Student: The target is the copper chaperone CopZ from Ornithinibacillus: MEQTISLEIKGMHCPNCPAKIERSLTKLDGVSKVEVYYEEENGFVTFDPSKVDVVHIINRISKLGFDATTKVTNQA

The starting antibody Fv, numbered sequentially along each chain, is: VH: EVQLLESGPGLVKPSQTLSLTCTVSGGSISDSRYNWSWIRQHPGKGLEWIGYISYRGSTNYNPSLKSRVAMSVDTSKNQFSLTLSSVTAADTAVYYCARALADSHNFLIWGQGTLVTVSS VL: DIQMTQSPSSLSASVGDRVTIACRASQSINIALNWYQQKPGKAPKLLIYAAQFLYSGVPSRFSGSGSGTDFTLTISSVRPEDFATYFCQQGYSDVLTFGQGTKVDIK

Computed backbone of the complex, before any changes:
Amino acid sequence: MEQTISLEIKGMHCPNCPAKIERSLTKLDGVSKVEVYYEEENGFVTFDPSKVDVVHIINRISKLGFDATTKVTNQA
Amino acid sequence: EVQLLESGPGLVKPSQTLSLTCTVSGGSISDSRYNWSWIRQHPGKGLEWIGYISYRGSTNYNPSLKSRVAMSVDTSKNQFSLTLSSVTAADTAVYYCARALADSHNFLIWGQGTLVTVSS
Amino acid sequence: DIQMTQSPSSLSASVGDRVTIACRASQSINIALNWYQQKPGKAPKLLIYAAQFLYSGVPSRFSGSGSGTDFTLTISSVRPEDFATYFCQQGYSDVLTFGQGTKVDIK
Repeated sequence: MEQTISLEIKGMHCPNCPAKIERSLTKLDGVSKVEVYYEEENGFVTFDPSKVDVVHIINRISKLGFDATTKVTNQA
Repeated sequence: EVQLLESGPGLVKPSQTLSLTCTVSGGSISDSRYNWSWIRQHPGKGLEWIGYISYRGSTNYNPSLKSRVAMSVDTSKNQFSLTLSSVTAADTAVYYCARALADSHNFLIWGQGTLVTVSS
Repeated sequence: DIQMTQSPSSLSASVGDRVTIACRASQSINIALNWYQQKPGKAPKLLIYAAQFLYSGVPSRFSGSGSGTDFTLTISSVRPEDFATYFCQQGYSDVLTFGQGTKVDIK
């Protein structure tokens, strides 16, 4: 069963940074969709939590040199 | 569907070695996404992680048990195993095998557990 | 080792009550915190991973919050099937540790 999470992503200092993140995350087994937005400094990842965890996704983004944090879902 | 089942003697005498095997079905122990753990629960108490092993045989053990613990993986039988040497009554517990994602260590899949009693 | 301390150790609740369980880590574990439910004679069941994310099939009355050292599991309106023991567990370090558990009993 897939889930979609929302991430804040800091440290994207170029228009090509979203594509770099999307390519890296799409390679993870269990990730089916990745959307990263430069101007909004955010991203959305759809994944199977039995194959990959949010912690792994955040760590992969960190290895690329960006800083990802989970959004608090109760803000609205 | 992935299932884990513990097997081994339910009664072990003090000073002997406790040996348990976990059989994995519905999935492969060679799946690099996961680590394979032993976790125990003393009667009426909480959970204690014993150690994990990767599909390549790399191990990490609870420091409090490290001197007495060994784990191994047998990919041809789709099994991983635990030995705990020099047991005492303090080692009486329900022993679980469990699978966790290697990066986040979240235990989604557990065996049913097996009671091991250490008694003369 | 990262020590995980749960509070309270036990509590009594009536059906419909809001239940809150705290878990504190001895050092920062970022969001690498998991919550489990265990019923007598059964293996633990994963409820929440990465501090706040419900695992598939877990009822929405369960929620998790926190980061760093202080974490909370909340049951917004306790149901009869929720009377169980709850454990937190950090997955931050390679030496895994569990909280001591919180038993939730019917009042």

Tutor: Every verdict on binding comes from a predicted interface, so structures and outcomes alike are computed rather than measured.

Student: Is the binder weaker or stronger with light S56D?

Tutor: Much weaker, by prediction. Light S56, in CDR-L2, only grazes target M1, Q3 and P49, and with aspartate there the antibody cannot be placed reliably on the target. A negative charge may be unwelcome at this edge, but such faint contacts do not explain so large a loss. The starting design remains the baseline.

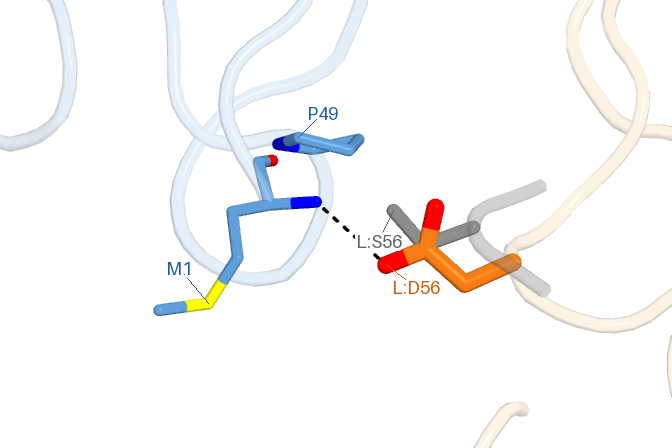
Light S56D near target M1 and P49, with the old side chain gray, the new one orange and target residues blue. Throughout, dashed lines are the polar contacts of just the one model drawn; the text counts only contacts that most of the models share.

Student: Which way does affinity move with heavy S54D?

Tutor: Predicted affinity stays about where it is. Neither serine nor aspartate at this CDR-H2 position keeps a contact with the target, so the added charge probably has little to act on. The baseline keeps serine.

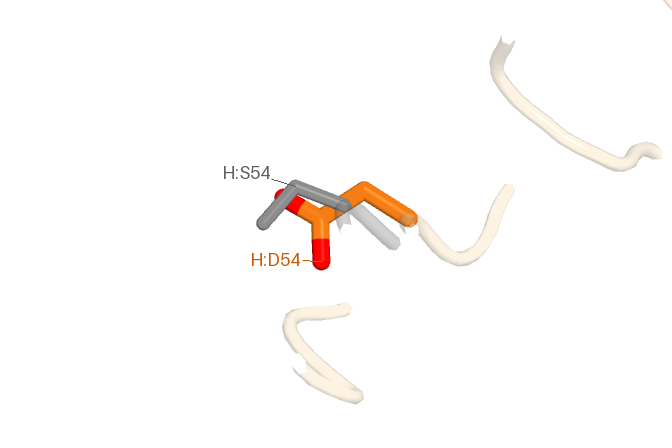
Heavy S54D, with no target residue close enough to draw.

Student: Does the light Y55W variant improve binding?

Tutor: Yes, it is a predicted improvement and becomes the baseline. Both rings at this CDR-L2 position rest against the target's loop residues P49 and S50. The larger tryptophan may cover that loop more fully, enough to outweigh a lost contact between light A50 and target V54.

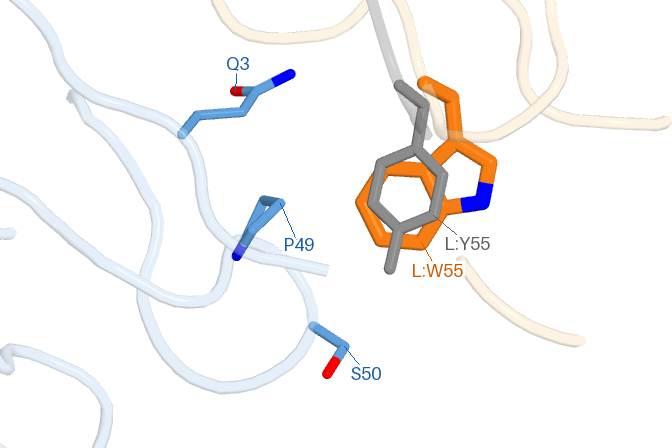
Light Y55W beside target Q3, P49 and S50.

Student: Is binding enhanced by light N30S together with light A32T?

Tutor: Yes, modelled binding is enhanced, and both CDR-L1 edits carry forward. Light position 30 has no lasting target contact before or after. At light position 32, alanine only brushes target V55, whereas threonine sits against it. The branched side chain plausibly fills a gap beside the target's helix, though this variant cannot assign credit to either edit.

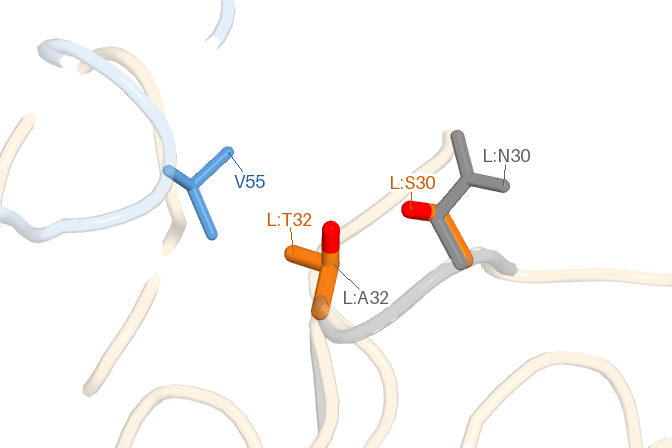
Light A32T and light N30S, shown with target V55.

Student: Weaker or stronger with light T32S and light F53W?

Tutor: Far weaker in the prediction, so neither is kept. Serine lacks threonine's methyl group and nearly loses touch with target V55. In CDR-L2, tryptophan meets the same target residues as phenylalanine: I5, V54 and T70. The cost could come from the reopened gap, from an oversized ring, or from both.

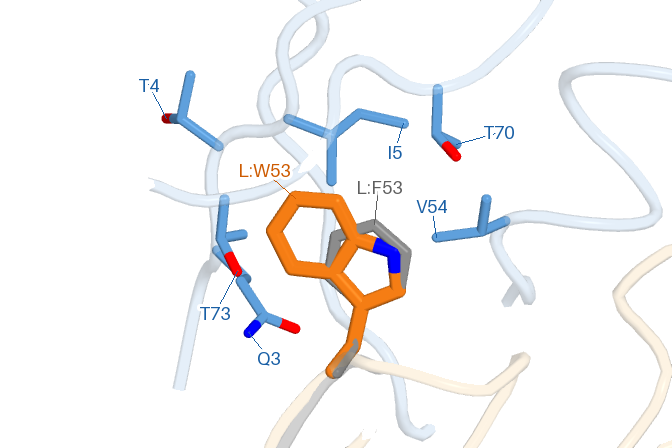
Light F53W among target Q3, T4, I5, V54, T70 and T73.

Student: In which direction does heavy D103H move affinity?

Tutor: Upward, as computed, making this the baseline. The aspartate in CDR-H3 lies against target H56 and hydrogen-bonds to it. Histidine gives up that bond but spreads across target D53, V55 and H56. Nearby, heavy S104 trades packing against target D53 for a backbone hydrogen bond, heavy N106 loses its bond to that residue, and light I31 leaves target V55. The gain likely reflects broader coverage of the helix and one less negative charge near target D53.

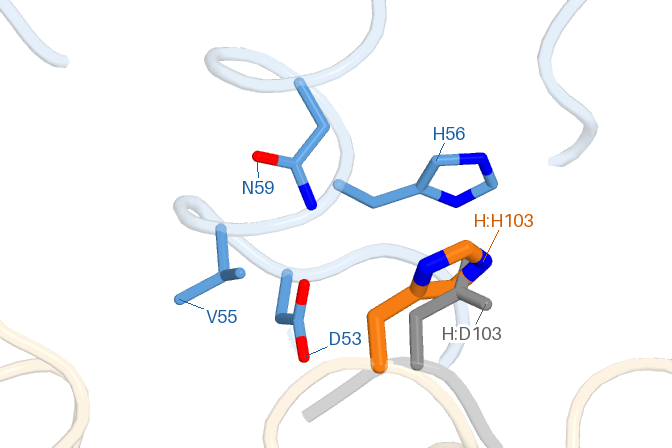
Heavy D103H with target D53, V55, H56 and N59.

Student: Does light Y49V represent an improvement?

Tutor: No, it is a predicted regression, and tyrosine stays. Although it belongs to the framework, light Y49 hydrogen-bonds to target Q3 and presses against Q3, P49 and V54. Valine holds none of these, presumably because it is too short and has no hydroxyl. Heavy L108 and light A50 also lose their contacts, while heavy S104 regains packing against target D53.

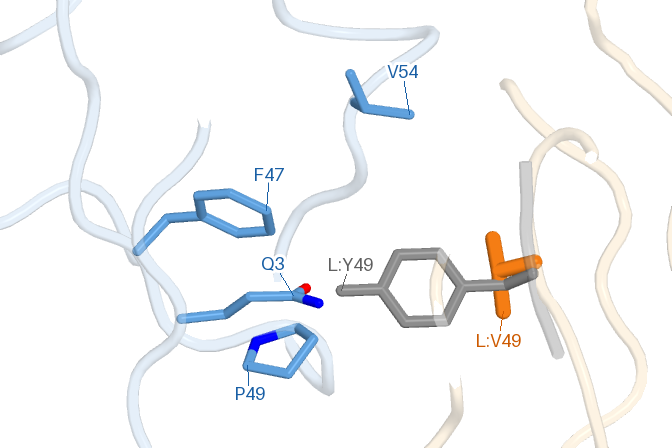
Light Y49V with target Q3, F47, P49 and V54.

Student: Does heavy L108T enhance binding?

Tutor: No, computed binding is essentially unaltered. This CDR-H3 leucine leans on target S50 and threonine does not, and light Q52 also loses a hydrogen bond to the backbone of target T73. Those contacts appear to contribute little. The baseline retains leucine.

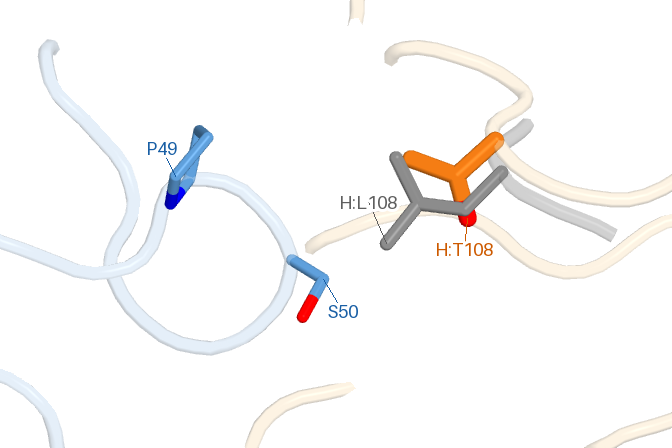
Heavy L108T near target P49 and S50.

Student: Is the binder weaker or stronger with heavy R33V, light A50D and light S56A?

Tutor: It is predicted to be stronger, and all three enter the baseline. In CDR-H1, valine gives up arginine's salt bridge to target D29 but removes a positive charge beside target K51, and it rests against both. Light A56 makes no steady contact, where serine skimmed target M1.

In CDR-L2, light A50 touched only target V54. The aspartate contacts target D53, V54 and V55, and hydrogen-bonds to the backbone of both valines. Backbone NH groups at the start of a helix are natural partners for a carboxylate, which may offset the nearby charge of target D53. Elsewhere, heavy H103 gains a hydrogen bond to target N59 and light I31 returns to V55, although heavy S104 and light Q52 lose backbone hydrogen bonds and heavy D31 nears the like-charged target D29. No single edit can be given the credit.

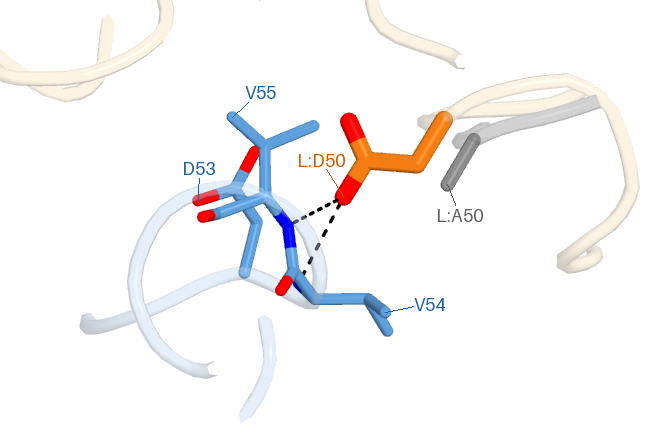
Light A50D beside target D53, V54 and V55.

Student: Where does affinity go with heavy H103Q and light I31L?

Tutor: Downward, according to the prediction, so the baseline stands. Glutamine still meets target H56, but loses histidine's contact with V55 and its bond to N59. In CDR-L1, isoleucine sat against target V55, whereas leucine only skims V55, I58 and T70. Heavy S104 and light T32 come away from target V55 too, so uncovering that valine is a likely cause, whichever edit is responsible.

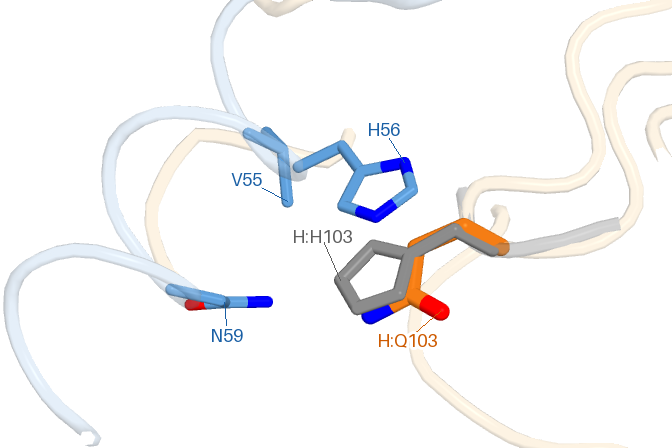
Heavy H103Q with target V55, H56 and N59.

Student: Is the variant with heavy V33R, heavy H103D and light D50A an improvement?

Tutor: No, modelled binding regresses, and these reversions are dropped. Arginine recovers the salt bridge to target D29 but again sits near K51. Aspartate bonds to target H56 in place of histidine's contacts with V55 and N59, and alanine cannot bond to the backbone of target V54 and V55. Heavy S104, heavy N106 and light Q52 pick up contacts, apparently too little to repay the looser hold on the helix.

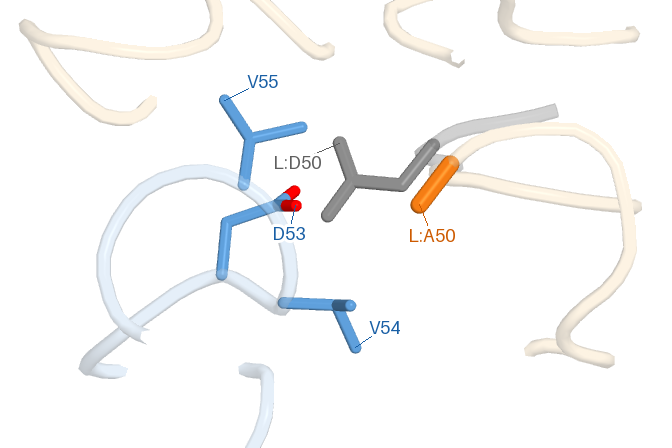
Light D50A beside target D53, V54 and V55.

Student: Is binding enhanced by heavy S104Q?

Tutor: No, predicted binding is sharply diminished, and serine stays. This small CDR-H3 residue hydrogen-bonds to target D53 and nestles against V55. Glutamine touches target D53, V55 and H56 but lacks the bond, and its neighbour heavy H103 loses hold of target V55 and N59. The longer side chain seems to crowd a close-fitting loop, so touching more residues need not help.

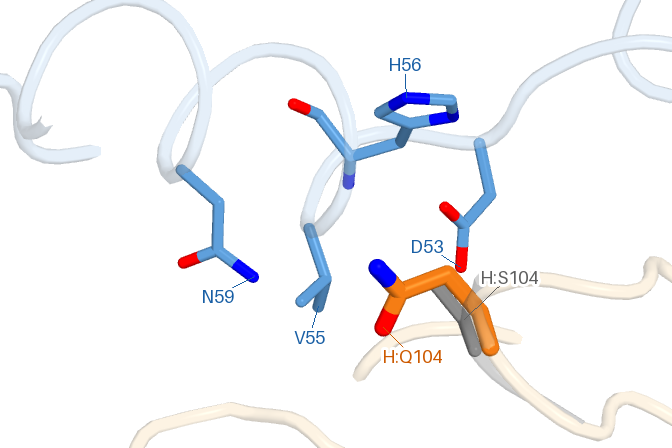
Heavy S104Q with target D53, V55, H56 and N59.

Student: Weaker or stronger with heavy N106T?

Tutor: Neither, as modelled. Asparagine and threonine both make only glancing contact with target D53 from this CDR-H3 position, which may be why the swap matters so little. Heavy L101 slips off target V52 at no evident cost. The baseline is unchanged.

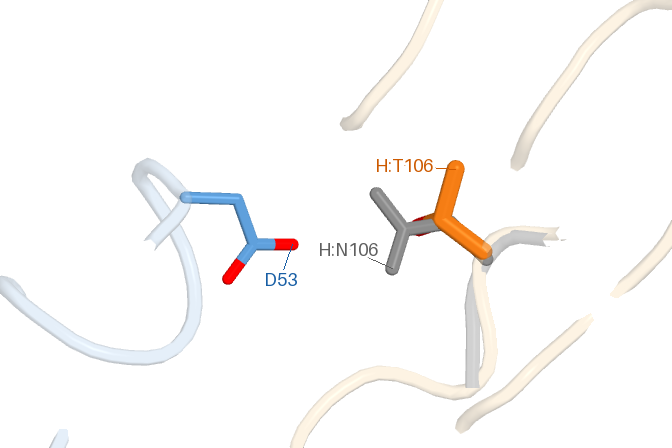
Heavy N106T near target D53.

Student: Which way does affinity move with heavy L101R and light W55M?

Tutor: Predicted affinity falls steeply, and neither edit is kept. In the baseline, heavy L101 in CDR-H3 lies along target K51, V52 and D53, while light W55 covers P49 and S50. The variant has no dependable bound arrangement, so its contacts are unknown. Arginine might be repelled by target K51, and methionine lacks a flat ring to lay against proline, but their effects cannot be separated.

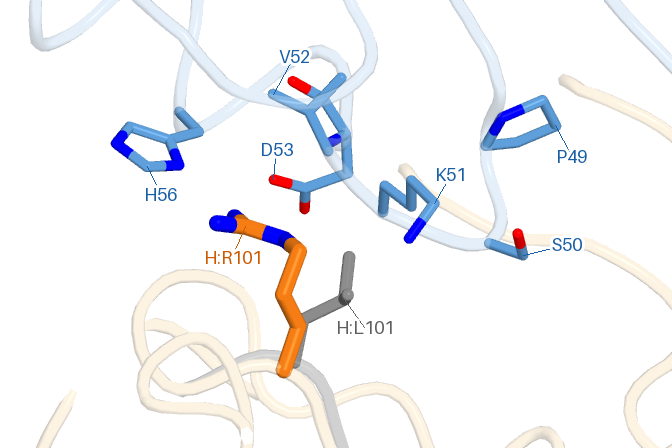
Heavy L101R, laid onto the baseline's pose, with target P49 through D53 and H56.

Student: Does light L54V improve binding?

Tutor: No, it is expected to be neither better nor worse, and leucine remains. This CDR-L2 position hydrogen-bonds to target Q3 through its backbone, and valine preserves that bond, so the side chain probably matters little.

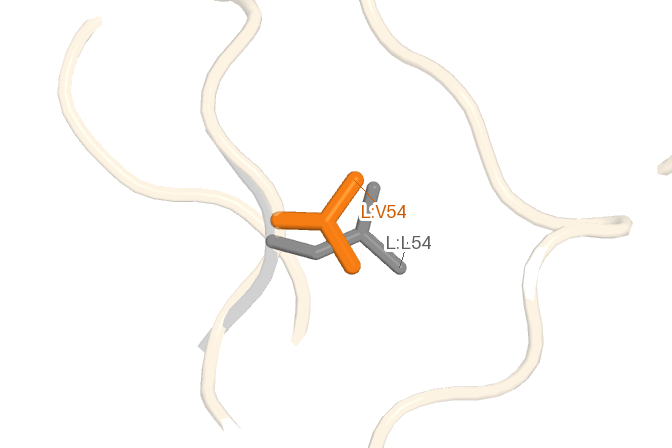
Light L54V, with no target residue near enough to be shown.

Student: Do heavy H103Y and light D50A enhance binding?

Tutor: No, computed binding is diminished, and the baseline holds. Tyrosine covers target D53, V55 and H56 and makes a backbone hydrogen bond to D53, but lacks histidine's bond to N59. Alanine keeps only a contact with target V54, forfeiting the bonds to the helix backbone. Light T32 also leaves target V55, and heavy V33 leaves D29. The missing hydrogen bonds are a plausible cause, though either edit could be responsible.

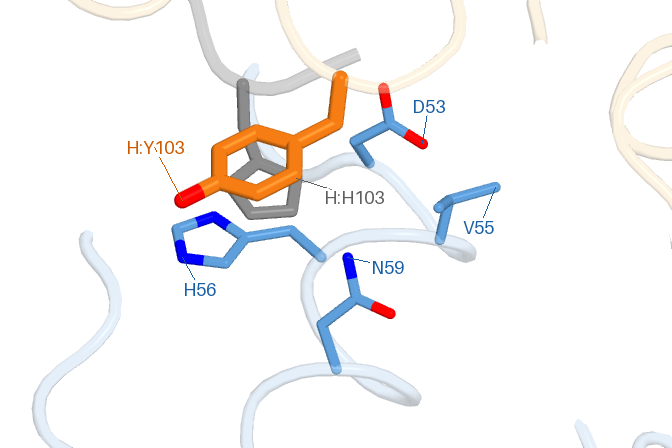
Heavy H103Y with target D53, V55, H56 and N59.

Student: Is the binder weaker or stronger with heavy H103D alone?

Tutor: Much weaker, by prediction, so histidine stays. The edit removes the ring that engages target V55, H56 and N59, and no trustworthy placement emerges. The same edit did less harm when accompanied by heavy V33R and light D50A. One reading is that aspartates at both heavy 103 and light 50 gather too much negative charge around target D53.

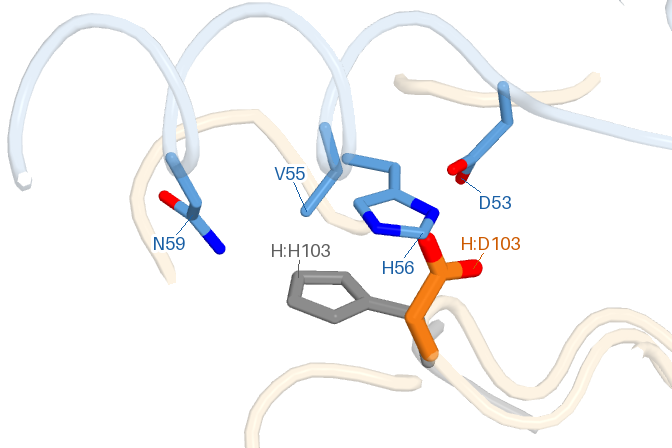
Heavy H103D, laid onto the baseline's pose, with target D53, V55, H56 and N59.

Student: Which design comes out best overall?

Tutor: The baseline carrying heavy R33V and D103H with light N30S, A32T, A50D, Y55W and S56A. It is predicted to bind far better than the starting design, with a confidently modelled interface: VH: EVQLLESGPGLVKPSQTLSLTCTVSGGSISDSVYNWSWIRQHPGKGLEWIGYISYRGSTNYNPSLKSRVAMSVDTSKNQFSLTLSSVTAADTAVYYCARALAHSHNFLIWGQGTLVTVSS VL: DIQMTQSPSSLSASVGDRVTIACRASQSISITLNWYQQKPGKAPKLLIYDAQFLWAGVPSRFSGSGSGTDFTLTISSVRPEDFATYFCQQGYSDVLTFGQGTKVDIK

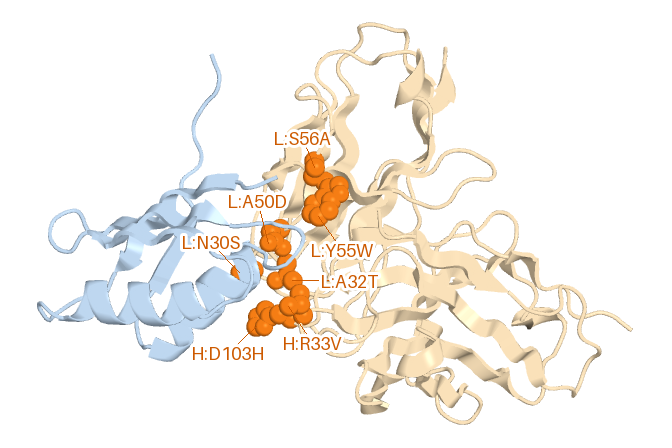
The whole final complex, with the target pale blue, the binder pale orange and side chains that differ from the start as orange spheres.

Student: What does this target want from a binder?

Tutor: The predictions favor a close fit around the target's P49 to D53 loop and the helix that follows. At the helix, they favor histidine at heavy 103 and a small hydrogen-bonding serine at heavy 104. Aspartate at light 50 bonds to the helix backbone, and branched side chains at light 31 and 32 cover target V55, though support for these comes only from combined edits.

Along the loop, they favor aromatic rings against target P49: tyrosine at light 49 and tryptophan at light 55. The best design also sets nonpolar heavy V33 and L101 against target K51, and light F53 against target I5, V54 and T70, none of them tested alone. Heavy 54, 106 and 108 and light 54 tolerate the edits tried.

The predictions argue against aspartate at light 56 or heavy 103, a long side chain at heavy 104, a short one at light 49, and combinations that uncover target V55.